# Shaping a minibinder against zinc finger protein RP-8

The starting design is a 90-residue minibinder that lays two helices and a strand against zinc finger protein RP-8, isoform A, from Cyclorrhapha. All structures here are models, and every effect on binding is predicted from them rather than measured.

Target sequence: MEIDLGFAEKSDNGAWLSNRYFPSKLGGQPAWLELEALPPTSQLQCSKCRAPKSFLAQLYAPFEDEYNFHRSIYVFLCRNSDCQEAQNASNFTVLRSQLPRKNKFFSEEEPSDVGQPLPAVPCLKKLCAACGCHAPHACSKCKAIHYCSPEHQRAHWPQHKPNCGAPEVATEKPLTQIVFPEFEIVMDSNPVESGEEDKDDEARLAEFQELESSGKTGDLSNVSEAEMDKYFGNSAAADDKTFRQFKKQTAAEPDQIVRYKRGGQPLWITNTVKTVEDQLNKLPNCIACGGERQFEFQIMPQALTLLEDENLDWGVLAVYTCAKSCPIDGYVEELLIKQDIVAEDQS

Starting binder: MEMVAKNEKEVRKFLRQYRGWHIMYYLFEKFLSFLRHLGLRFDDEGSEMRVRVDDNRVYFFYTNGRRTIVLIYDRDEDRVFWRRFDNDDR

A model of the two together, with the target as the first chain:
């Protein structure tokens, strides 16, 4: 079975990433699919610090049935470093939304992909001027601009203040500290398997011995050469096997930021620890239909270089969704399991 | 480029500017695990960790004033090396 790989591409014109074109994208503001029943602010609020979660990515992932003709998966996270826990995804929210072919928001006809991009289809609810999420609160002074939260209102105030009460206020830009840099996620099939040759322990030992002979000897008398070689060679046996597989399967396309295969399995970067295994063994059922959930896609660690946020870290973000992709209205929560990059430490 | 590491977060920030940073960071975590096995921590008083990235290699240097241990990863050849030095000559 083929896997689809996603790559970040800088957009020449961000208007091509509006909801009208059903984008897969990293960063910027969400391109909402369902335009009336937007996620309420409480659904996108961090349970730990209560700040609004930031939009990370969305994937357009339709299939041929009546209620999945349009289908998008959205990923949000809390960016506060104090809310990030090892091997725990409680700071993330994943949402699924879908529409039938005939719906009240989008034409059945595919929009033209030449010339100038068409304007976004407007939401039936107010959007936050800072982040693009549902915004129930208006600026009390001018009442012309809306925010999802007091935090975003305060953060946006220096930009808004000079224009408050002016007729031009509607064109204010998103805050860079709130939204991530915007990229299209371009999906492609990868039938080619790259094979970099795995090194054995003897080759690693020979490399270490050559390097040692070329330099001064340090005082490591309480640690034998065999123990040192075993640790670097053998301590990686379990983690190296999973990590070698990760390198091997990503080597042909090292810049992939997404791997998509609905019903497949994640490509873990290292062995899963017990905390992650427990989450996988206790995967909650779909909240809408009660059915099982299954793996759909993962966000790769390569994506982190694009976010311009030094506080974020992950090895793999594995997204799980309703196996039936059952009929829903609006936006329904799905699941994410986070694996951090950790070398195994048994001592 | 080269940095003196005060903590793991600083090393992640430094490495993240390079293509393949996650591989280099995994090896950094492995190097830290090795040092802990030896009873060494780079945040101990008198200890220092340096991280250097050249064209095709990343270097992790640990020293405690008497001993220096270096882990070297060659990105082009996908090869890991280590070295040890006697720092008493400085």
């Amino acid at each position: 079975m083929e896997i689809d790989l996603g790559f970040a591409e800088k957009s020449d014109n961000g208007a091509w990433l509006s909801n009208r074109y059903f984008p897969s994208k990293l960063g910027g503001q969400p391109a909402w699919l369902e335009l009336e029943a937007l996620p309420p602010t409480s659904q996108l609020q961090c349970s730990k610090c209560r700040a609004p979660k930031s939009f990370l990515a969305q994937l357009y992932a339709p299939f041929e049935d009546e209620y999945n003709f349009h289908r998008s998966i959205y990923v949000f996270l809390c960016r506060n470093s104090d809310c990030q826990e090892a091997q725990n995804a409680s700071n993330f929210t994943v949402l699924r939304s879908q529409l039938p072919r005939k719906n009240k928001f989008f034409s059945e006809e595919e929009p033209s992909d030449v010339g100038q991009p068409l304007p976004a289809v407007p939401c039936l609810k107010k959007l936050c001027a800072a982040c693009g999420c549902h915004a129930p609160h208006a600026c009390s002074k001018c009442k012309a601009i809306h925010y999802c939260s007091p935090e975003h209102q305060r953060a946006h105030w220096p930009q808004h203040k000079p224009n408050c009460g002016a007729p031009e206020v509607a064109t204010e830009k998103p805050l860079t500290q709130i939204v991530f840099p915007e990229f299209e996620i371009v999906m492609d099939s990868n039938p080619v398997e790259s094979g970099e040759e795995d090194k054995d322990d003897e080759a690693r030992l020979a490399e270490f011995q050559e390097l040692e002979s070329s330099g001064k000897t340090g005082d490591l008398s309480n640690v034998s050469e065999a123990e040192m070689d075993k640790y670097f060679g053998n301590s990686a046996a379990a983690d190296d096997k999973t990590f070698r597989q990760f390198k091997k399967q990503t080597a042909a396309e090292p810049d992939q930021i997404v791997r998509y295969k609905r019903g497949g399995q994640p490509l873990w970067i290292t062995n899963t620890v017990k905390t992650v295994e427990d989450q996988l063994n206790k995967l909650p059922n779909c909240i809408a239909c009660g059915g099982e959930r299954q793996f759909e896609f993962q966000i790769m660690p390569q994506a982190l270089t694009l976010l311009e946020d030094e506080n974020l870290d992950w090895g793999v973000l594995a997204v799980y969704t309703c196996a039936k992709s059952c009929p829903i209205d609006g936006y329904v929560e799905e699941l994410l399991i986070k694996q951090d990059i950790v070398a195994e430490d048994q001592s | 480029m080269e940095m003196v590491a005060k903590n793991e977060k600083e090393v992640r920030k430094f490495l993240r500017q390079y293509r393949g940073w996650h591989i280099m960071y995994y090896l950094f975590e492995k190097f830290l695990s090795f040092l802990r096995h030896l009873g060494l921590r780079f945040d101990d008083e008198g200890s220092e960790m340096r991280v250097r990235v050249d064209d095709n290699r990343v270097y992790f240097f640990y020293t405690n004033g008497r001993r220096t241990i270096v882990l070297i990863y060659d990105r082009d050849e996908d090869r890991v090396f280590w070295r040890r030095f006697d720092n008493d000559d400085r």

The binder's first helix faces acidic target residues, with Lys13 pairing with Glu310 and Arg16 with Asp313. Its second helix makes largely nonpolar contacts: Trp21 lies against the target's Pro301, Leu304, Thr305 and Ile341, Tyr26 against Phe243, Ile341 and Ala343, and Phe34 against Met228, Tyr231 and Phe232. On the binder's fifth strand, Asp78 pairs with the target's Lys247, while Phe81 and Trp82 meet Phe208.

Each variant is compared with the parent sequence, the best design up to that point.

## R19M

With R19M, predicted affinity is essentially unchanged. The binder's Arg19, in the loop between the helices, forms a salt bridge with the target's Asp255, which neutral methionine only grazes. Binder Arg79 also loses its bridge to Glu207. Neither pairing seems essential, and the parent sequence stays.

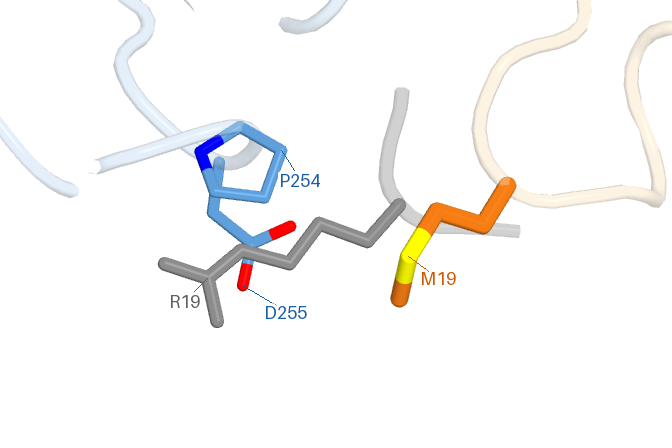
R19M beside the target's Pro254 and Asp255, with the old side chain gray, the new one orange and target residues blue. Throughout, dashed lines are the polar contacts of just the one model drawn; the discussion ignores those that don't recur across predictions.

## I23R + W82L

The pair I23R + W82L is computed to be unfavorable and is dropped. In the parent sequence, Ile23 rests against the target's Phe243 and Lys247, and Trp82 against Phe208 and Met228. The variant cannot be placed reliably, so its contacts are unknown. A positive charge near Lys247 or the loss of a broad aromatic ring could each be costly.

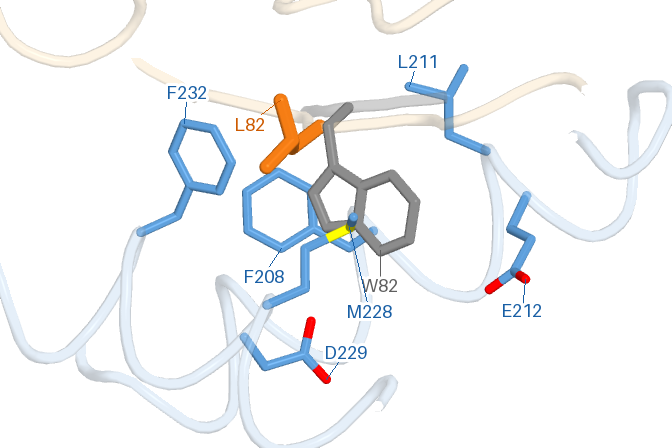
W82L, laid onto the parent sequence's pose, near the target's Phe208, Met228 and Phe232.

## R16Q + Y26W

Combining R16Q + Y26W is predicted to weaken binding, and neither is kept. Binder Arg16 normally engages the target's Asp313 and the Leu312 backbone, while Tyr26 hydrogen-bonds to Asp240. No dependable binding mode emerges for the variant. Glutamine gives up the charge, and tryptophan trades the hydroxyl for bulk, but their effects cannot be separated.

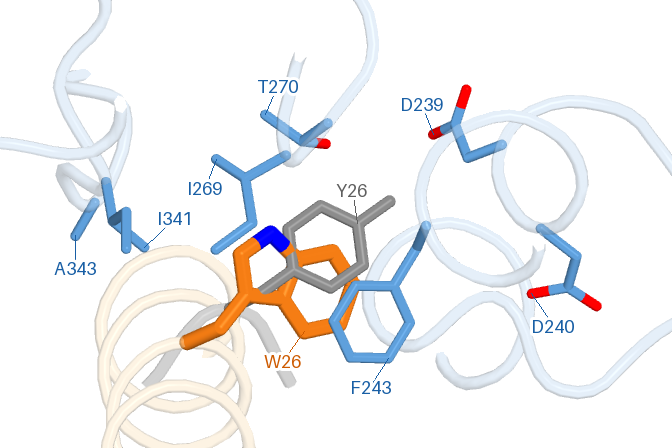
Y26W among the target's Asp240, Phe243, Ile341 and Ala343.

## H37Y

H37Y leaves the modelled interface about as good as before. His37, on the binder's second helix, leans against the target's Tyr231, whereas tyrosine finds no lasting partner. The binder repositions, and its Lys9 loses a hydrogen bond to Asn311. The larger ring offers no evident advantage and is not adopted.

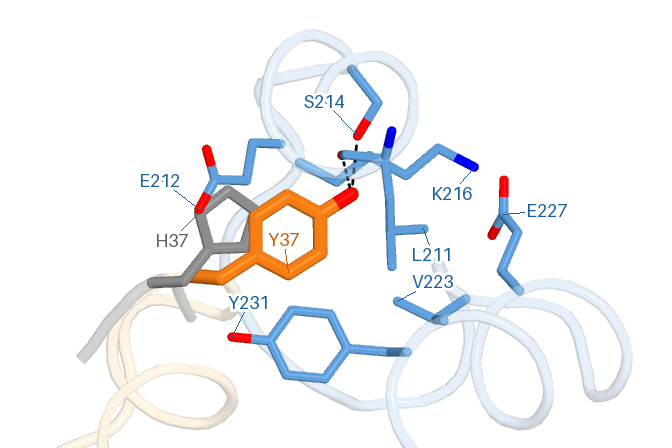
H37Y near the target's Val223, Glu227 and Tyr231.

## R12V

R12V is computed to be roughly neutral. Arg12 on the binder's first helix only brushes the target's Asp313, and valine makes no consistent contact, so there seems little to lose here. The binder's Lys9 and Arg79 also release Asn311 and Glu207, respectively. The parent sequence stands.

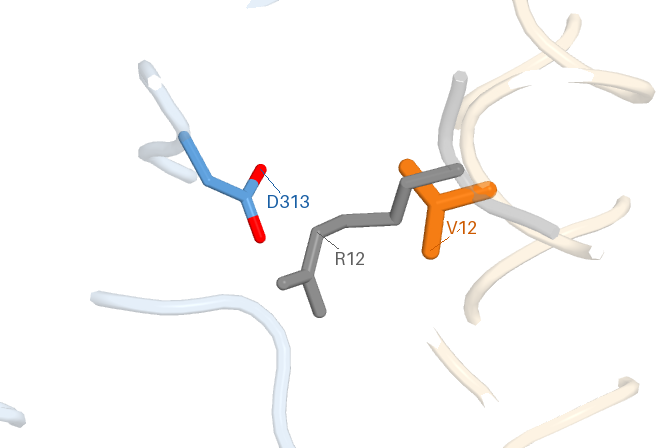
R12V opposite the target's Asp313.

## R19I

Predicted affinity holds about level with R19I, which is not carried forward. Isoleucine abandons the salt bridge to the target's Asp255 without finding another partner. The binder also loses the Trp21 contact with Thr305 and the Arg79 bridge to Glu207. As with methionine, the charge at position 19 appears dispensable, perhaps because water competes well for such a pairing.

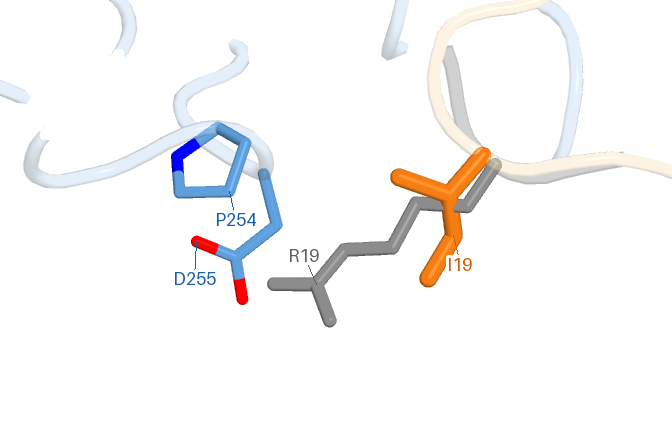
R19I beside the target's Pro254 and Asp255.

## D78Y + R79I

The modelled interface deteriorates with D78Y + R79I, and the pair is discarded. These neighboring binder residues form salt bridges with the target's Lys247 and Glu207, respectively, although Arg79 also sits near the like-charged Lys199. The variant's placement is too uncertain to interpret. Putting two hydrophobic side chains against this charged surface is a plausible cause.

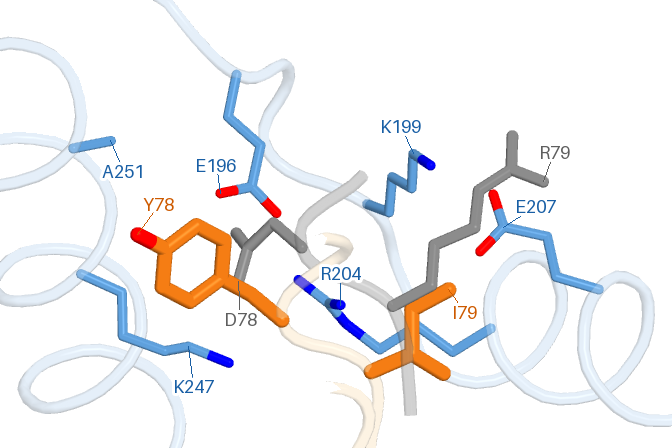
D78Y + R79I near the target's Lys199, Glu207 and Lys247.

## E29L + V80I

Together, E29L + V80I are predicted to strengthen binding, giving a new parent sequence. The binder's Glu29 scarcely reaches the target's Ala343, but leucine settles against Ile341 and Val342. Val80 skims Phe208, whereas isoleucine meets Phe232 and Asn234. Binder Gly20 gains a backbone hydrogen bond to Gln302, while Tyr26 gains contact with Val342 and loses its bond to Asp240. Added nonpolar contact probably helps, though each replacement's share is unknown.

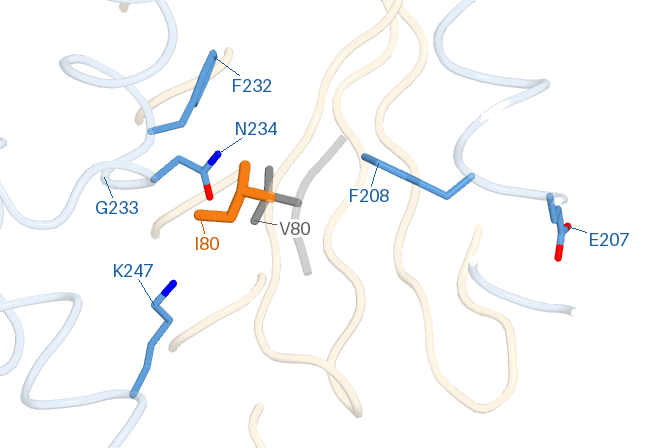
V80I near the target's Phe208, Phe232 and Asn234.

## Y26M + Y73L

Predicted affinity is lower for Y26M + Y73L, so both tyrosines stay. At binder position 26, methionine keeps the target's Phe243, Thr270 and Ile341, but exchanges Val342 for Ile269. On the fourth strand, Tyr73 has only marginal contact with Lys247, and leucine has no persistent one. A flexible chain may fill the first site less well than a ring, or Tyr73 may support the binder's fold.

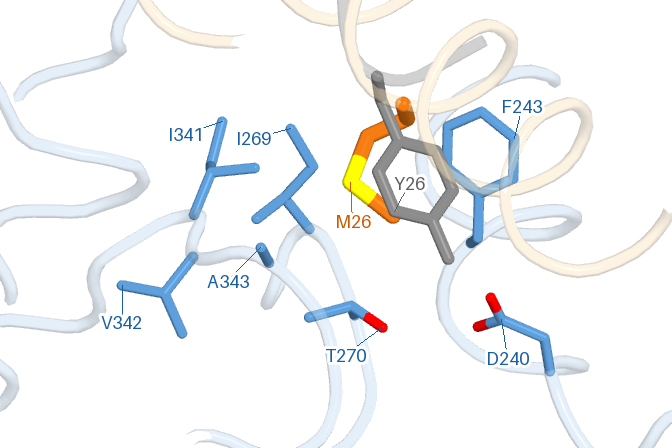
Y26M among the target's Phe243, Ile269, Thr270, Ile341 and Val342.

## H22S + E77R

The modelled interface improves with H22S + E77R, and both enter the parent sequence. Binder His22 touches the target's Phe246 and Pro301, and serine retains only Pro301. Glu77, in a loop, lies at the fringe of the target's Arg204, and arginine has no regular partner. Meanwhile, binder Trp21 gains contact with Gln302 and Tyr26 recovers its hydrogen bond to Asp240. A smaller residue 22 may let the helix seat better, but the replaced residues' own contacts do not explain the gain.

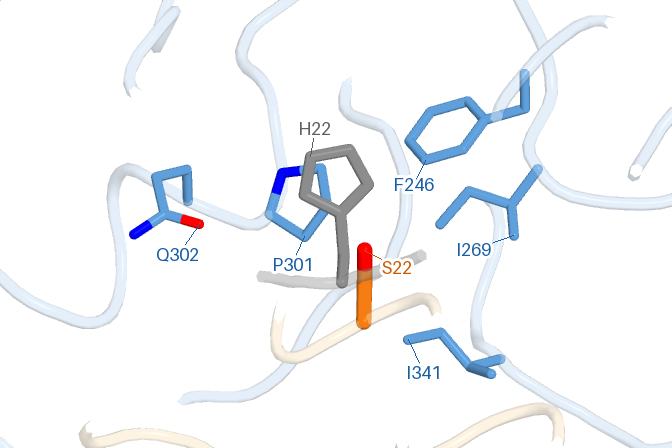
H22S near the target's Phe246, Pro301 and Gln302.

## L29A

L29A is computed to be unfavorable, and leucine is retained. The binder's Leu29 now spans the target's Ile341, Val342 and Ala343, and alanine loses Ala343. The binder moves, gaining a hydrogen bond from Ser33 to the Glu344 backbone but losing the one between Gly20 and Gln302. This single replacement suggests that the nonpolar patch needs more than a methyl group to cover it.

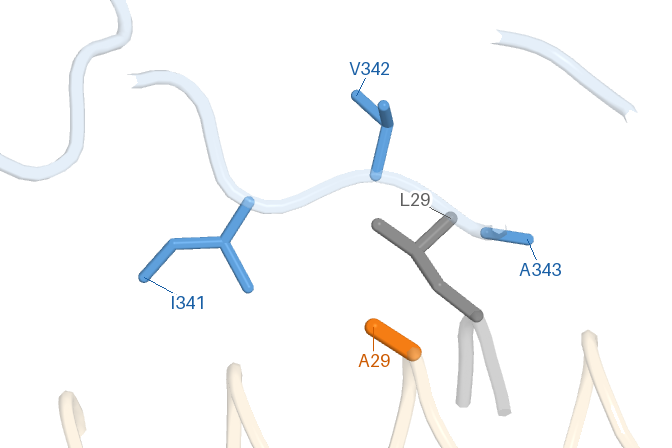
L29A against the target's Ile341, Val342 and Ala343.

## R19Y + W21A

R19Y + W21A lowers predicted affinity and is set aside. Tyrosine at binder position 19 gives up the salt bridge to the target's Asp255. Trp21 contacts Pro301, Gln302, Leu304 and Ile341 and hydrogen-bonds to the Pro301 backbone; alanine keeps none of this, and the binder sits differently. Since other replacements of Arg19 are tolerated, losing the indole is the likelier cause, though it is not tested alone.

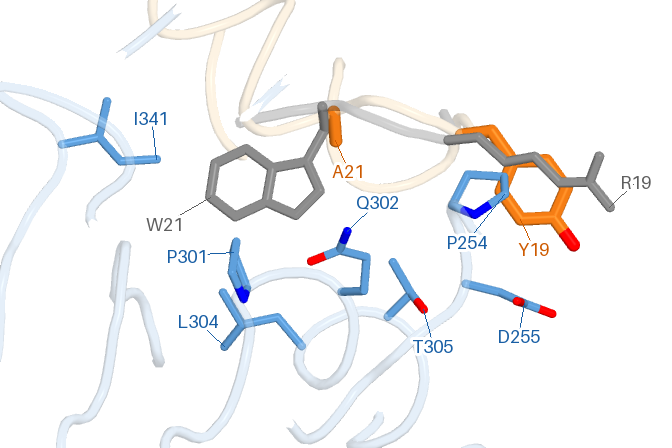
R19Y + W21A near the target's Asp255, Pro301, Leu304 and Ile341.

## S22P

Predicted affinity is higher with S22P, which joins the parent sequence. Where the binder's serine touches only the target's Pro301, proline also reaches Gln302. Binder Trp21 gains Thr305 but loses Gln302 and its hydrogen bond to Pro301, and Gly20 loses its bond to Gln302. Proline is well suited to a helix's first turn, so it may steady the backbone here while adding a compact nonpolar surface.

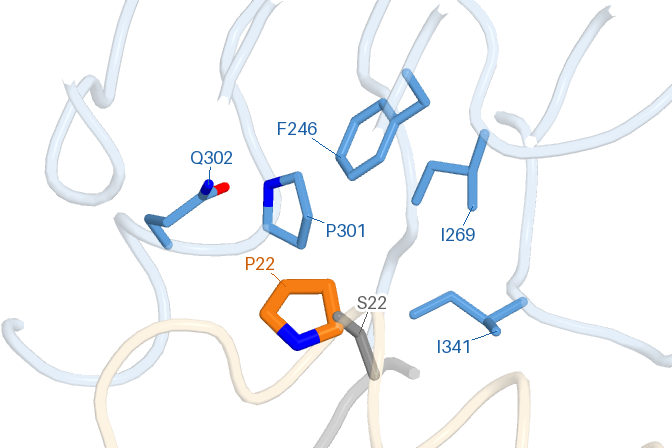
S22P beside the target's Pro301 and Gln302.

## F85A

F85A makes no appreciable difference to predicted binding, so phenylalanine remains. On the binder's fifth strand, Phe85 makes glancing contact with the target's Gly218, and alanine does the same with Leu220. The ring apparently contributes little at this target loop.

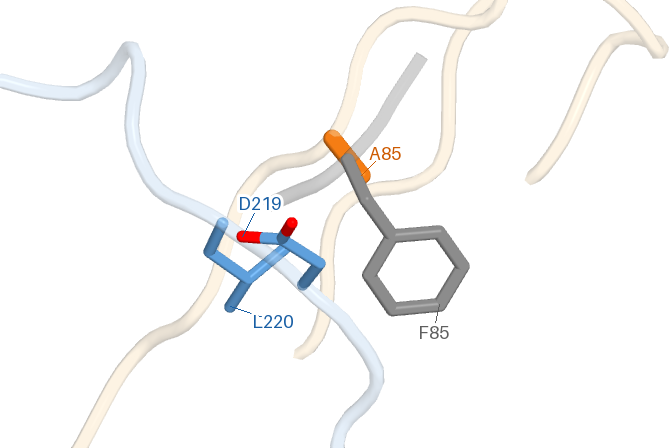
F85A near the target's Asp219 and Leu220, with the old binder laid onto the new pose.

## L27Y

L27Y is predicted to strengthen binding and becomes part of the parent sequence. Leu27 on the binder's second helix contacts the target's Phe243. Tyrosine preserves that contact, extends to Asp239, and hydrogen-bonds to both Asp239 and Lys247. Binder Arg16 and Trp21 also gain hydrogen bonds to Thr305. A ring tipped with a hydroxyl seems well matched to an aromatic surface bordered by charges.

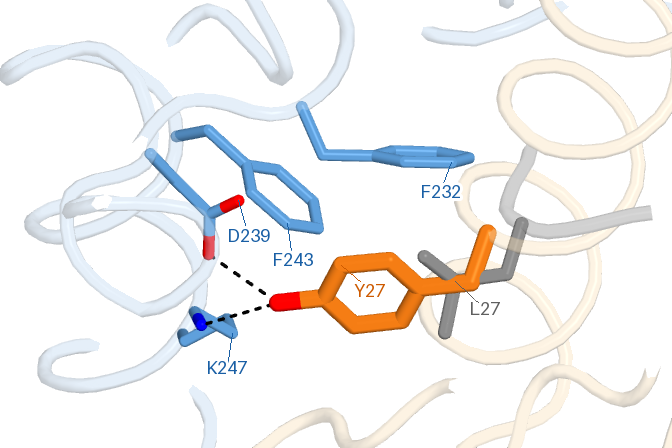
L27Y among the target's Asp239, Phe243 and Lys247.

## Y25R + F85Y

With Y25R + F85Y, the modelled interface deteriorates sharply, and the variant is rejected. Binder Tyr25 lies against the target's Ile341; arginine instead bonds to that residue's backbone and pairs with Asp313. Phe85, which now rests along Thr217, Gly218 and Leu220, becomes a tyrosine that hardly reaches Gly218. As the binder shifts, its Arg19 gains backbone partners at Asp309 and Glu310, while Lys9 and Arg12 lose contacts around Glu310. The new polar bonds apparently cannot repay the disruption, though neither replacement can be singled out.

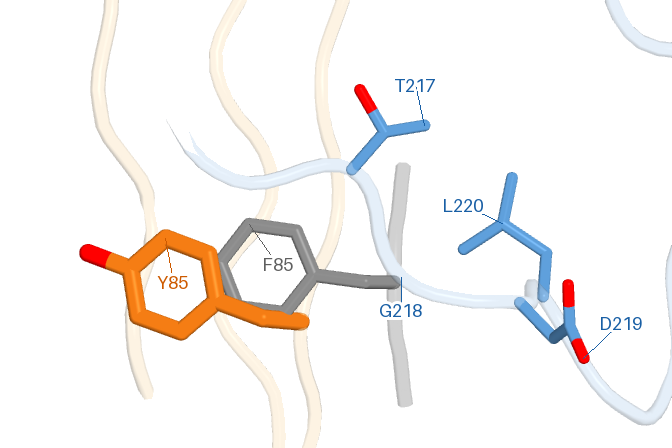
F85Y alongside the target's loop from Thr217 to Leu220.

## D78L

D78L is predicted to weaken binding, so aspartate stays. The binder's Asp78 forms a salt bridge with the target's Lys247, while leucine leaves only a backbone hydrogen bond to it. Binder Ile80 gains contact with Phe232, and Asp74 and Arg79 escape nearby like charges, but this does not compensate. The salt bridge probably matters, consistent with the earlier D78Y + R79I result.

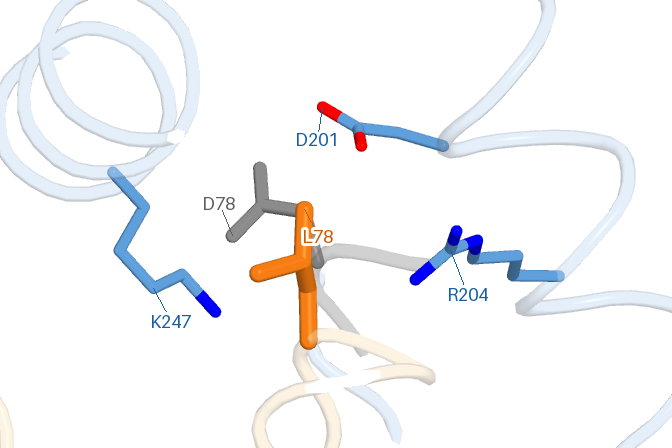
D78L near the target's Arg204 and Lys247.

## The final design

The best design is the L27Y variant, which carries H22P + L27Y + E29L + E77R + V80I relative to the start. Its predicted binding is far stronger, and its interface is modelled with confidence. In this model, binder Arg77 pairs with the target's Glu207, and Ile80 rests against Ala236.

Final binder: MEMVAKNEKEVRKFLRQYRGWPIMYYYFLKFLSFLRHLGLRFDDEGSEMRVRVDDNRVYFFYTNGRRTIVLIYDRDRDRIFWRRFDNDDR

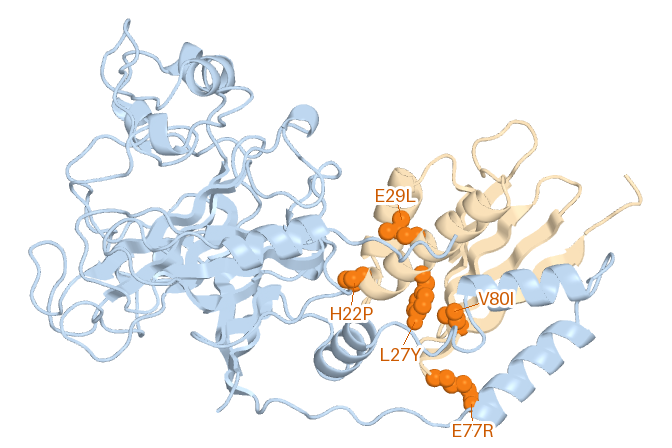
The final complex, with the target pale blue, the binder pale orange and side chains that differ from the start as orange spheres.

## What this target wants

The predictions favor a largely nonpolar second helix with well-placed polar groups. Single replacements give the clearest support: proline at binder position 22 against the target's Pro301 and Gln302, tyrosine at 27 between Asp239, Phe243 and Lys247, and leucine at 29 over Ile341 and Val342. On the strand, an acidic residue at 78 is favored opposite Lys247.

Paired replacements suggest, less firmly, keeping the binder's aromatic Trp21, Tyr25, Tyr26 and Trp82, its nonpolar Ile23, and Arg16 facing the target's Asp313. Binder Phe34 contacts the target's Met228, Tyr231 and Phe232 in both the starting and final models but is never varied. Positions 12, 19, 37 and 85 tolerate the single replacements tried, without gain.

The predictions argue against shrinking the side chains that cover nonpolar patches, introducing charges there, or making position 78 hydrophobic.